Edit by edit: a minibinder for a CoA-binding protein

The target is a CoA-binding protein, or possibly one domain of it, from the FCB group of bacteria.

Target sequence: MEIQQAITTFLSAPAFAVAGASKNRSKYGNKILRCYLQNGRTAFPINPGCSDVEGHKCYTSISALPEPIESLSIITSPDVTARVVEEAIKSCVRNIWMQPGATHAGAIQRAEDAGLNVISGGPCVLVVLGYQEEA

Starting binder, 82 residues: QIIIYVYKNLEEESEETLEKLREEVEKYLEEIDFEKIENGELRIKDFEVNGKRFRARILLAYDEIGEGERKEIANVRFRRIN

A model of the two together, with the target as the first chain:
């Protein structure tokens, strides 16, 4: 039950950021951006190595985002997750969702100690929002 | 032990029906060899409970937290199809 409340809180934000976004449609960083867009949500891809993802400007970092973002999806390797979380703690981010494969135990502890709402350990936004690959 | 997340879009269903659905999906998941799945593999499986048919979209994943032990995970979303 606590996880459902955490998810509800995360998804209540007016806009989202996707750290680990990808131009490659077979990668989850792409699918997660498309998932938000299919559901009529505003989402900003973050990847220092890309200029755009799915026709949307791609940003280099949380601090480069065009508006304050409270809910952040993380789809990175665990070491990168730890660095992204340190940046998130210093920003307007209040909610973090680490997708399966992006989990970092130290980062979870850091985010929770800083008072952030953290979703980790298995929940996948693609299932929660009903992502359709062919939509 | 598989960690199972079930997401509601079955608000019209009784608690009895939801409990039986969870039991059925748990039985299905026990048959899965997580050593042989791709992380993020989608399965579609239909269940019948109390004369009603449901389609589950099941995302199978694993996550490693710490010392090489991995957690086996299923994210399940049901919809009624009859």
């Amino acid at each position: 039950m606590e996880i459902q409340q955490a998810i509800t809180t995360f998804l209540s934000a007016p806009a989202f950021a996707v750290a680990g976004a990808s131009k490659n449609r077979s990668k989850y960083g792409n699918k997660i951006l498309r998932c938000y867009l299919q559901n009529g949500r505003t989402a900003f891809p973050i990847n220092p190595g890309c200029s755009d993802v799915e026709g949307h400007k791609c940003y280099t970092s949380i601090s480069a985002l065009p508006e304050p973002i409270e809910s952040l999806s993380i789809i990175t390797s665990p070491d990168v997750t730890a660095r992204v979380v340190e940046e998130a703690i210093k920003s307007c981010v209040r909610n973090i969702w680490m997708q399966p494969g992006a989990t970092h135990a130290g980062a979870i502890q850091r985010a929770e100690d800083a008072g952030l709402n953290v979703i980790s350990g298995g929940p996948c936004v693609l299932v929660v929002l009903g992502y359709q690959e062919e939509a | 032990q598989i960690i199972i997340y079930v997401y509601k879009n079955l608000e019209e269903e009784s608690e009895e029906t939801l409990e039986k659905l969870r039991e059925e999906v748990e039985k299905y998941l026990e048959e899965i060899d997580f050593e042989k799945i791709e992380n993020g593999e989608l399965r579609i499986k239909d269940f019948e409970v109390n004369g009603k048919r449901f389609r589950a979209r099941i995302l199978l994943a694993y996550d490693e937290i710490g010392e090489g032990e991995r957690k086996e995970i299923a994210n399940v979303r049901f919809r009624r199809i009859n």

The site on the target includes the loops at Pro100 to Thr103 and Gly121 to Cys124, a short helix leading toward Tyr131, and another helix carrying Tyr28. The binder meets it mainly with beta strands. All structures and outcomes here are computed predictions, not measurements.

The first edit is arginine 57 to leucine, replacing a strand residue that hydrogen-bonds to the backbone of target Tyr131. Is this variant going to bind worse? No, it is predicted to bind far better, and the edit is kept. Leucine only grazes target Leu126, Val127, Gly130 and Tyr131, while binder Ile4 and Val6 gain contacts and Tyr5 loses its own. A smaller, nonpolar residue may let the sheet settle better.

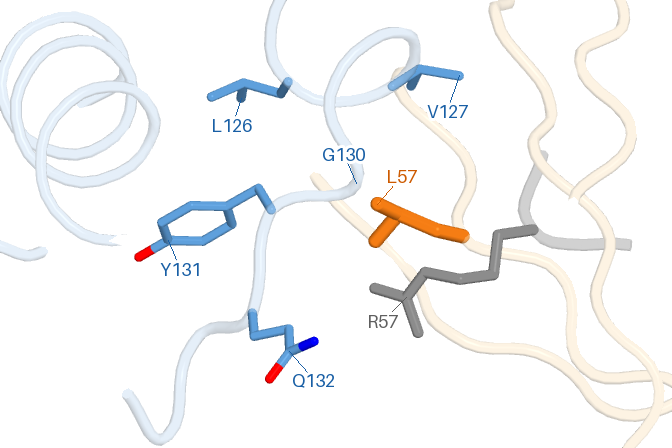
Arginine 57 (old, gray) to leucine (new, orange), with target Leu126, Val127, Gly130 and Tyr131 in blue. The close-ups each come from a single predicted structure, whose polar contacts are dashed; the discussion ignores those that don't recur across predictions.

On the same strand, binder Asp63 hydrogen-bonds to the target's Thr103 and Gly101 backbone. How does aspartate 63 to leucine compare with the best design so far? Predicted binding is far worse. Leucine rests against target Gly121 instead, and its inability to form either bond probably explains the loss.

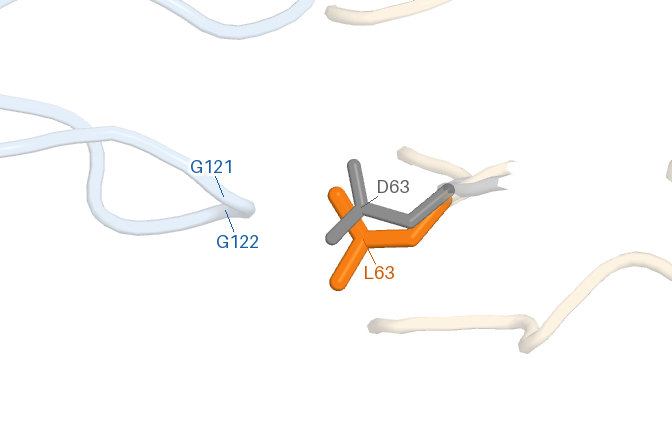
Aspartate 63 to leucine near target Gly121 and Gly122, with the old binder overlaid on the new pose.

Binder Arg77, on the fourth strand, hydrogen-bonds to the backbone of target Val127 and Val128. Is arginine 77 to histidine harmful or helpful? Very harmful, in the model. Histidine still touches target Val127 and Gly130 but makes neither bond, probably for lack of reach.

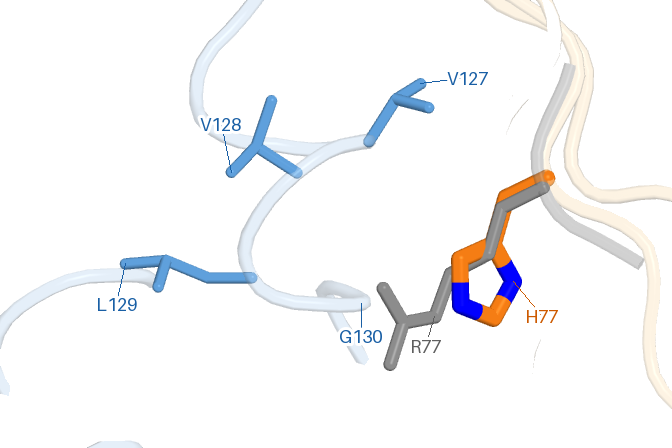
Arginine 77 to histidine beside target Val127 through Gly130.

Next, leucine 42 to valine comes with arginine 55 to lysine. The leucine, on the second strand, touches target Leu126 and Tyr131, while the arginine has no lasting contact. Is this a stronger binder? Yes, it is predicted to be stronger, and both edits stay. Valine meets target Lys31, and the new lysine stays clear of the target. Valine may fit better, but neither edit is tested alone.

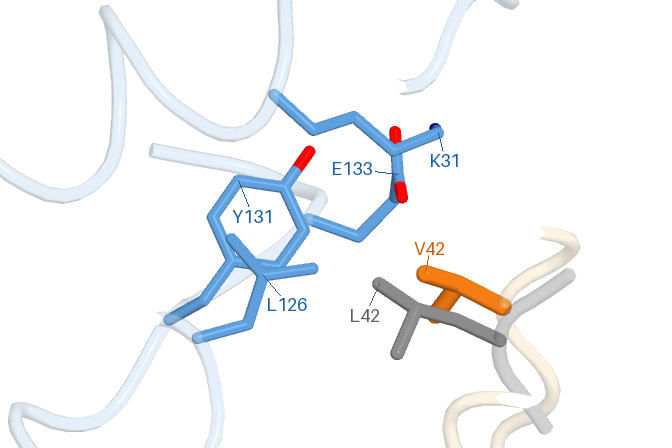
Leucine 42 to valine with target Lys31, Leu126, Tyr131 and Glu133.

Binder Asn39, in a loop, brushes target Tyr28, Pro100 and Gly101, while binder Asp63 bonds to target Gly101 and Thr103. With asparagine 39 to glutamate and aspartate 63 to glutamate, does the variant bind less or more avidly? Far less, by prediction. The model cannot place it reliably, so no contacts reveal which edit is responsible.

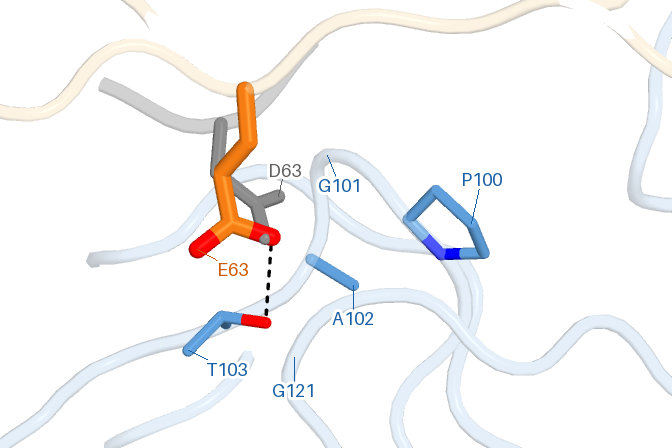
Aspartate 63 to glutamate with target Pro100 through Thr103.

Binder Ile4, on the first strand, lies against target Gly122 and Pro123. Is binding worse or better with isoleucine 4 to tyrosine? Neither, as the prediction hardly moves, and isoleucine stays. Tyrosine keeps only the proline contact, and its ring may be an adequate nonpolar substitute.

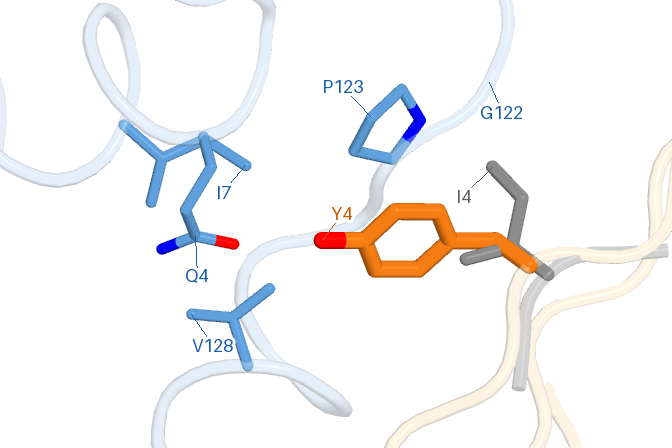
Isoleucine 4 to tyrosine near target Gly122, Pro123 and Val128.

Aspartate 63 to asparagine alters the partner of target Gly101 and Thr103, and isoleucine 73 to glutamate replaces a residue covering target Pro100 and Gly122. Will a variant with both bind worse? Yes, far worse in the prediction, with no dependable placement. Putting a charge against proline could be costly, but so could neutralizing the aspartate.

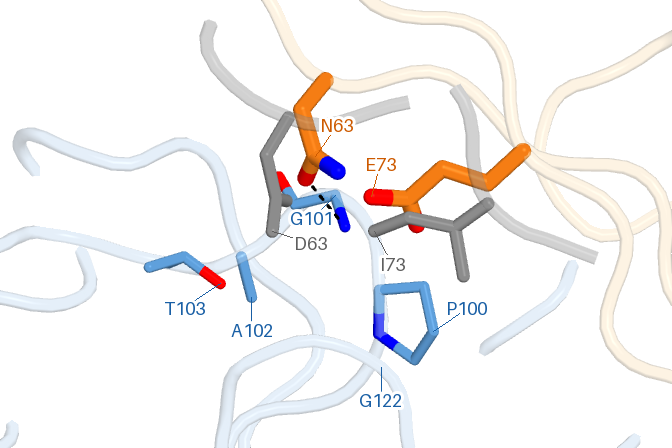
Aspartate 63 to asparagine and isoleucine 73 to glutamate, with target Pro100 through Thr103 and Gly122.

Binder Gly40, on the second strand, skims target Tyr28. How does glycine 40 to methionine compare? Modelled binding is far worse. Methionine presses on that tyrosine, the binder shifts, and its Ile4 and Val6 lose contacts as Tyr5 regains them. There seems to be too little room for a large side chain.

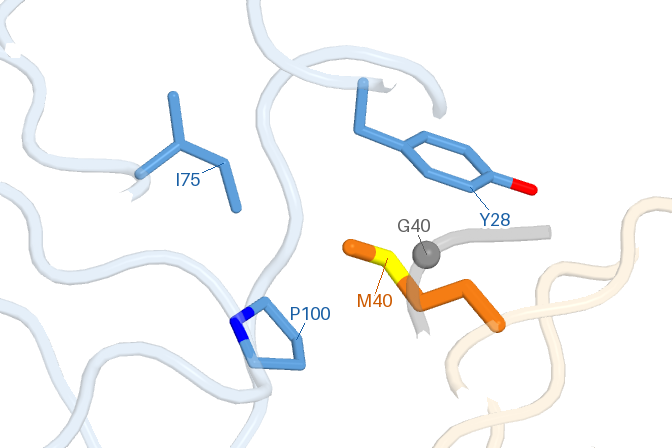
Glycine 40 to methionine with target Tyr28, Ile75 and Pro100.

Binder Asn75, on the fourth strand, hydrogen-bonds to the backbone of target Gly122 and Cys124. Does asparagine 75 to leucine hurt or help? It hurts predicted binding badly. Leucine touches both residues, along with target Pro123 and Val127, but packing apparently cannot replace the amide's hydrogen bonds.

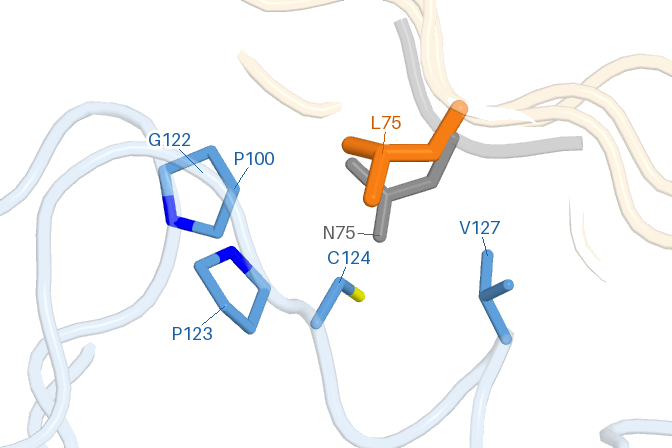
Asparagine 75 to leucine with target Gly122 through Cys124 and Val127.

Binder Lys71, on that same strand, has no persistent partner on the target. Does lysine 71 to glutamine make a stronger binder? No, it is expected to bind about as well, and lysine stays. Glutamine finds no partner either, which likely explains the indifference.

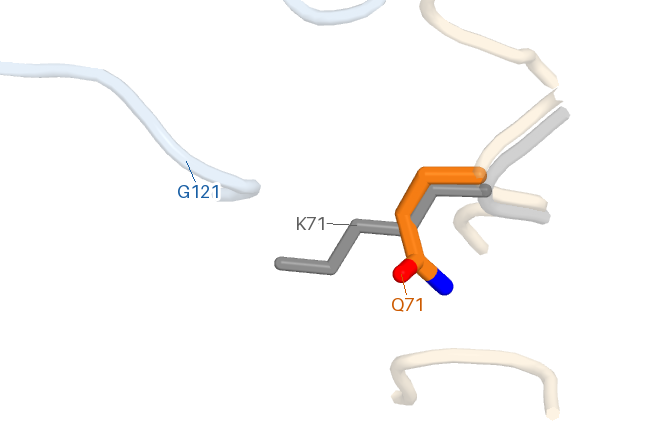
Lysine 71 to glutamine with target Gly121.

Aspartate 63 to glutamate now comes alone, lengthening the side chain bonded to target Gly101 and Thr103. Does this variant bind less or more avidly? About equally, by prediction, and it is not kept. Glutamate preserves both bonds, probably because it offers the same carboxylate. This points to binder Glu39, alone or in combination, as the trouble in the earlier pair.

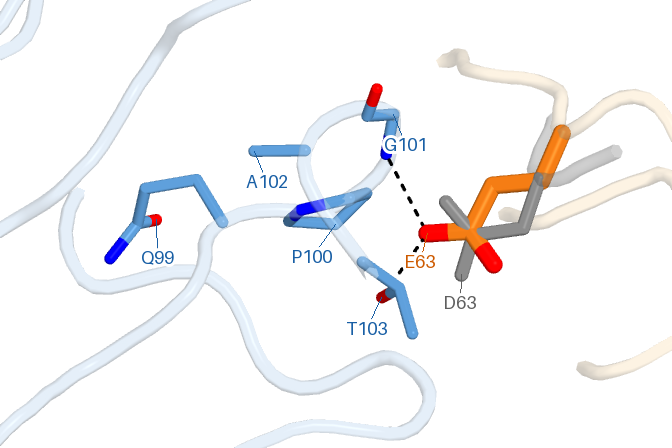
Aspartate 63 to glutamate with target Gln99 through Thr103.

Binder Glu38, in a loop, forms a salt bridge with target Lys27. Is binding worse or better with glutamate 38 to arginine? It is predicted to be far worse, and the binder's position becomes uncertain. Reversing the charge plausibly turns attraction into repulsion.

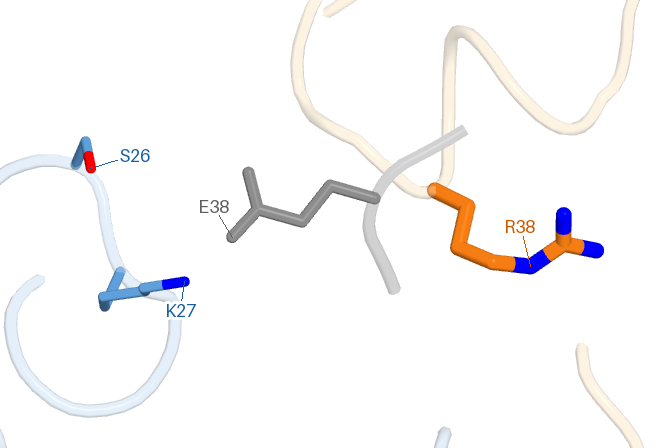
Glutamate 38 to arginine near target Ser26 and Lys27, with the variant overlaid on the earlier pose.

Asparagine 39 to glutamate returns alongside leucine 57 to methionine. The asparagine brushes target Tyr28, Pro100 and Gly101, and the leucine sits against target Val127 and Tyr131. Will this variant bind worse? Yes, far worse in the model. The binder shifts, glutamate loses target Gly101, and methionine keeps only target Val127. The added charge is again a suspect, though it is not isolated.

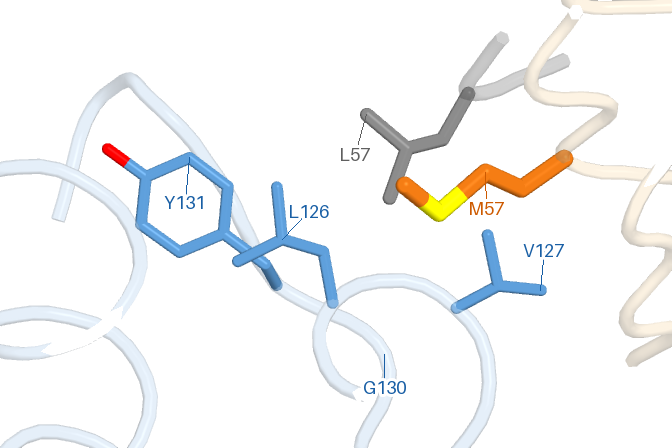
Leucine 57 to methionine with target Leu126, Val127, Gly130 and Tyr131.

Binder Asn50, in a loop, makes no stable contact, while binder Tyr62 lightly touches target Gly101. After asparagine 50 to glycine and tyrosine 62 to proline, how does the design compare? Predicted binding is far worse, with no trustworthy arrangement of the complex. Proline may distort the third strand, although glycine could also loosen the loop.

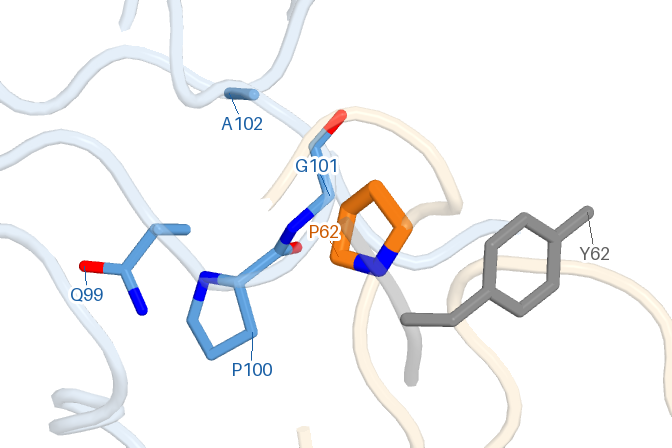
Tyrosine 62 to proline near target Gln99 through Ala102, with the variant overlaid on the earlier pose.

Is isoleucine 4 to glutamate, at the contact with target Gly122 and Pro123, harmful or helpful? Harmful, according to the prediction. Glutamate keeps only the proline contact, but so does the tolerated tyrosine, so the likelier cause is charge against a nonpolar ring.

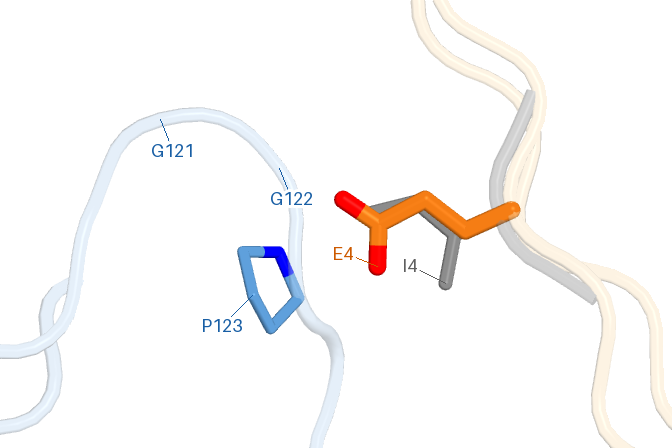
Isoleucine 4 to glutamate with target Gly121 through Pro123.

Leucine 57 to methionine now comes alone, at the contact with target Val127 and Tyr131. Is this a stronger binder? No, computed binding is about the same, and leucine stays. Methionine keeps both contacts and adds target Leu126, suggesting that either nonpolar side chain fits. Suspicion for the earlier pair again falls on binder Glu39.

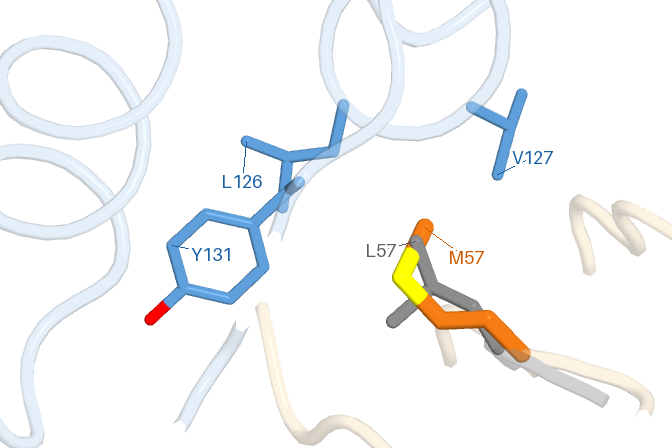
Leucine 57 to methionine with target Leu126, Val127 and Tyr131.

Binder Leu59, on the third strand, nestles against target Tyr28, Pro100 and Cys124. With leucine 59 to isoleucine, does the variant bind less or more avidly? More avidly, by prediction, and the edit is kept. Isoleucine trades target Pro100 for Leu126, binder Asn39 settles on target Tyr28, and the binder's Gly40 backbone bonds to target Lys31. Branching nearer the backbone suits strands and may improve the fit.

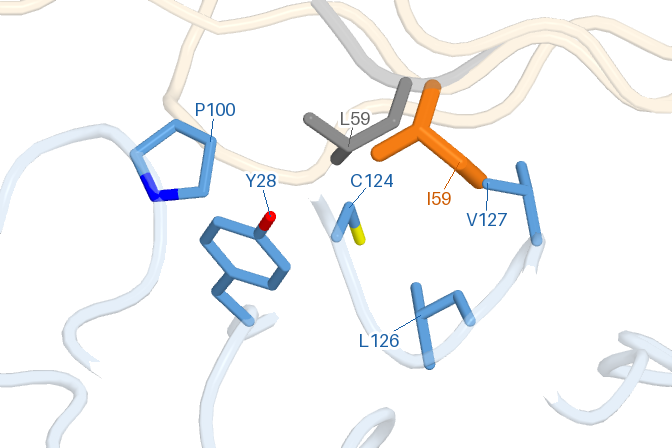
Leucine 59 to isoleucine with target Tyr28, Pro100, Cys124 and Leu126.

Binder Val42 now touches target Lys31 and Tyr131. Is binding worse or better with valine 42 to proline? Worse, in the model. Proline keeps only the lysine contact, and binder Gly40 loses its hydrogen bond, perhaps because the rigid ring disturbs the strand.

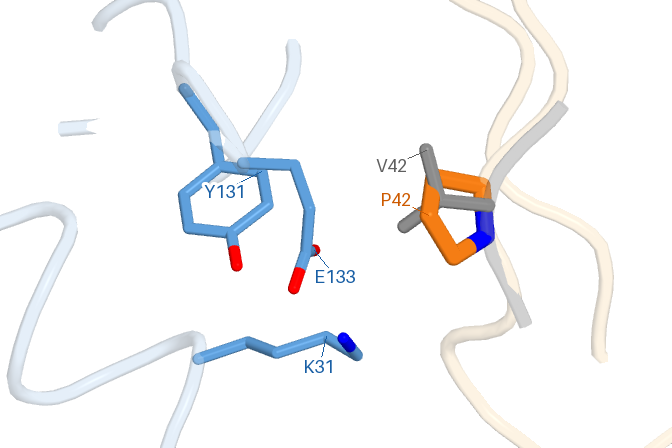
Valine 42 to proline with target Lys31, Tyr131 and Glu133.

Binder Ile73, on the fourth strand, covers target Pro100 and Gly122. Is isoleucine 73 to alanine going to weaken binding? Yes, the predicted loss is large. Alanine holds no lasting contact and the binder sits differently, suggesting that nonpolar bulk here anchors it.

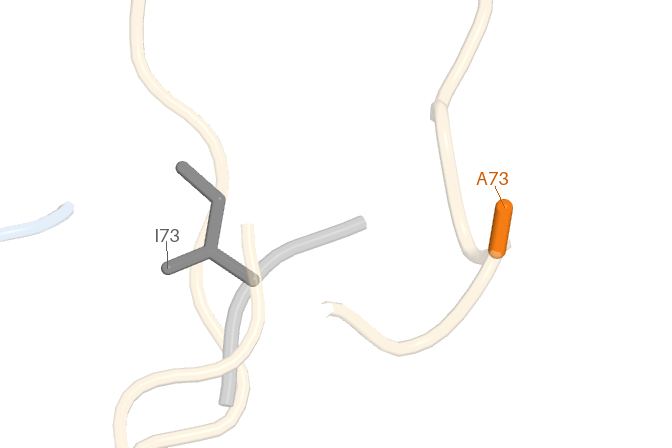
Isoleucine 73 to alanine, with the old binder overlaid on the new pose and no target residue near enough to draw.

The best design overall carries arginine 57 to leucine, leucine 42 to valine, arginine 55 to lysine and leucine 59 to isoleucine. It is predicted to bind far better than the start, with a confidently modelled interface.

Final binder: QIIIYVYKNLEEESEETLEKLREEVEKYLEEIDFEKIENGEVRIKDFEVNGKRFKALIILAYDEIGEGERKEIANVRFRRIN

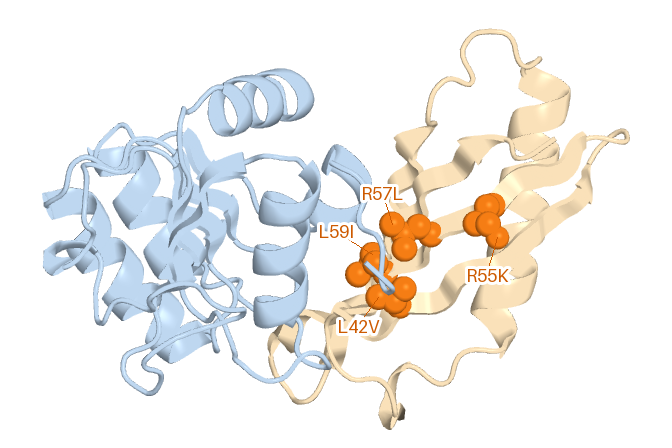
The final complex, with the target pale blue, the binder pale orange and its changed side chains as orange spheres.

The predictions favor a binder that gives the target's exposed backbone polar partners. That means aspartate or glutamate at 63 for target Gly101 and neighboring Thr103, asparagine at 75 for target Gly122 and Cys124, and arginine at 77 for target Val127 and Val128. Binder Glu38 adds a salt bridge to target Lys27.

Around these, they favor nonpolar binder residues: leucine or methionine at 57, isoleucine at 59 and 73, isoleucine or tyrosine at 4, and probably valine at 42, with glycine leaving room at 40. They argue against trading the hydrogen bonds at 63, 75 or 77 for packing, reversing the charge at 38, shrinking 73, or placing glutamate at 4 and probably 39. Proline is best avoided at 42, and possibly elsewhere in the interface strands.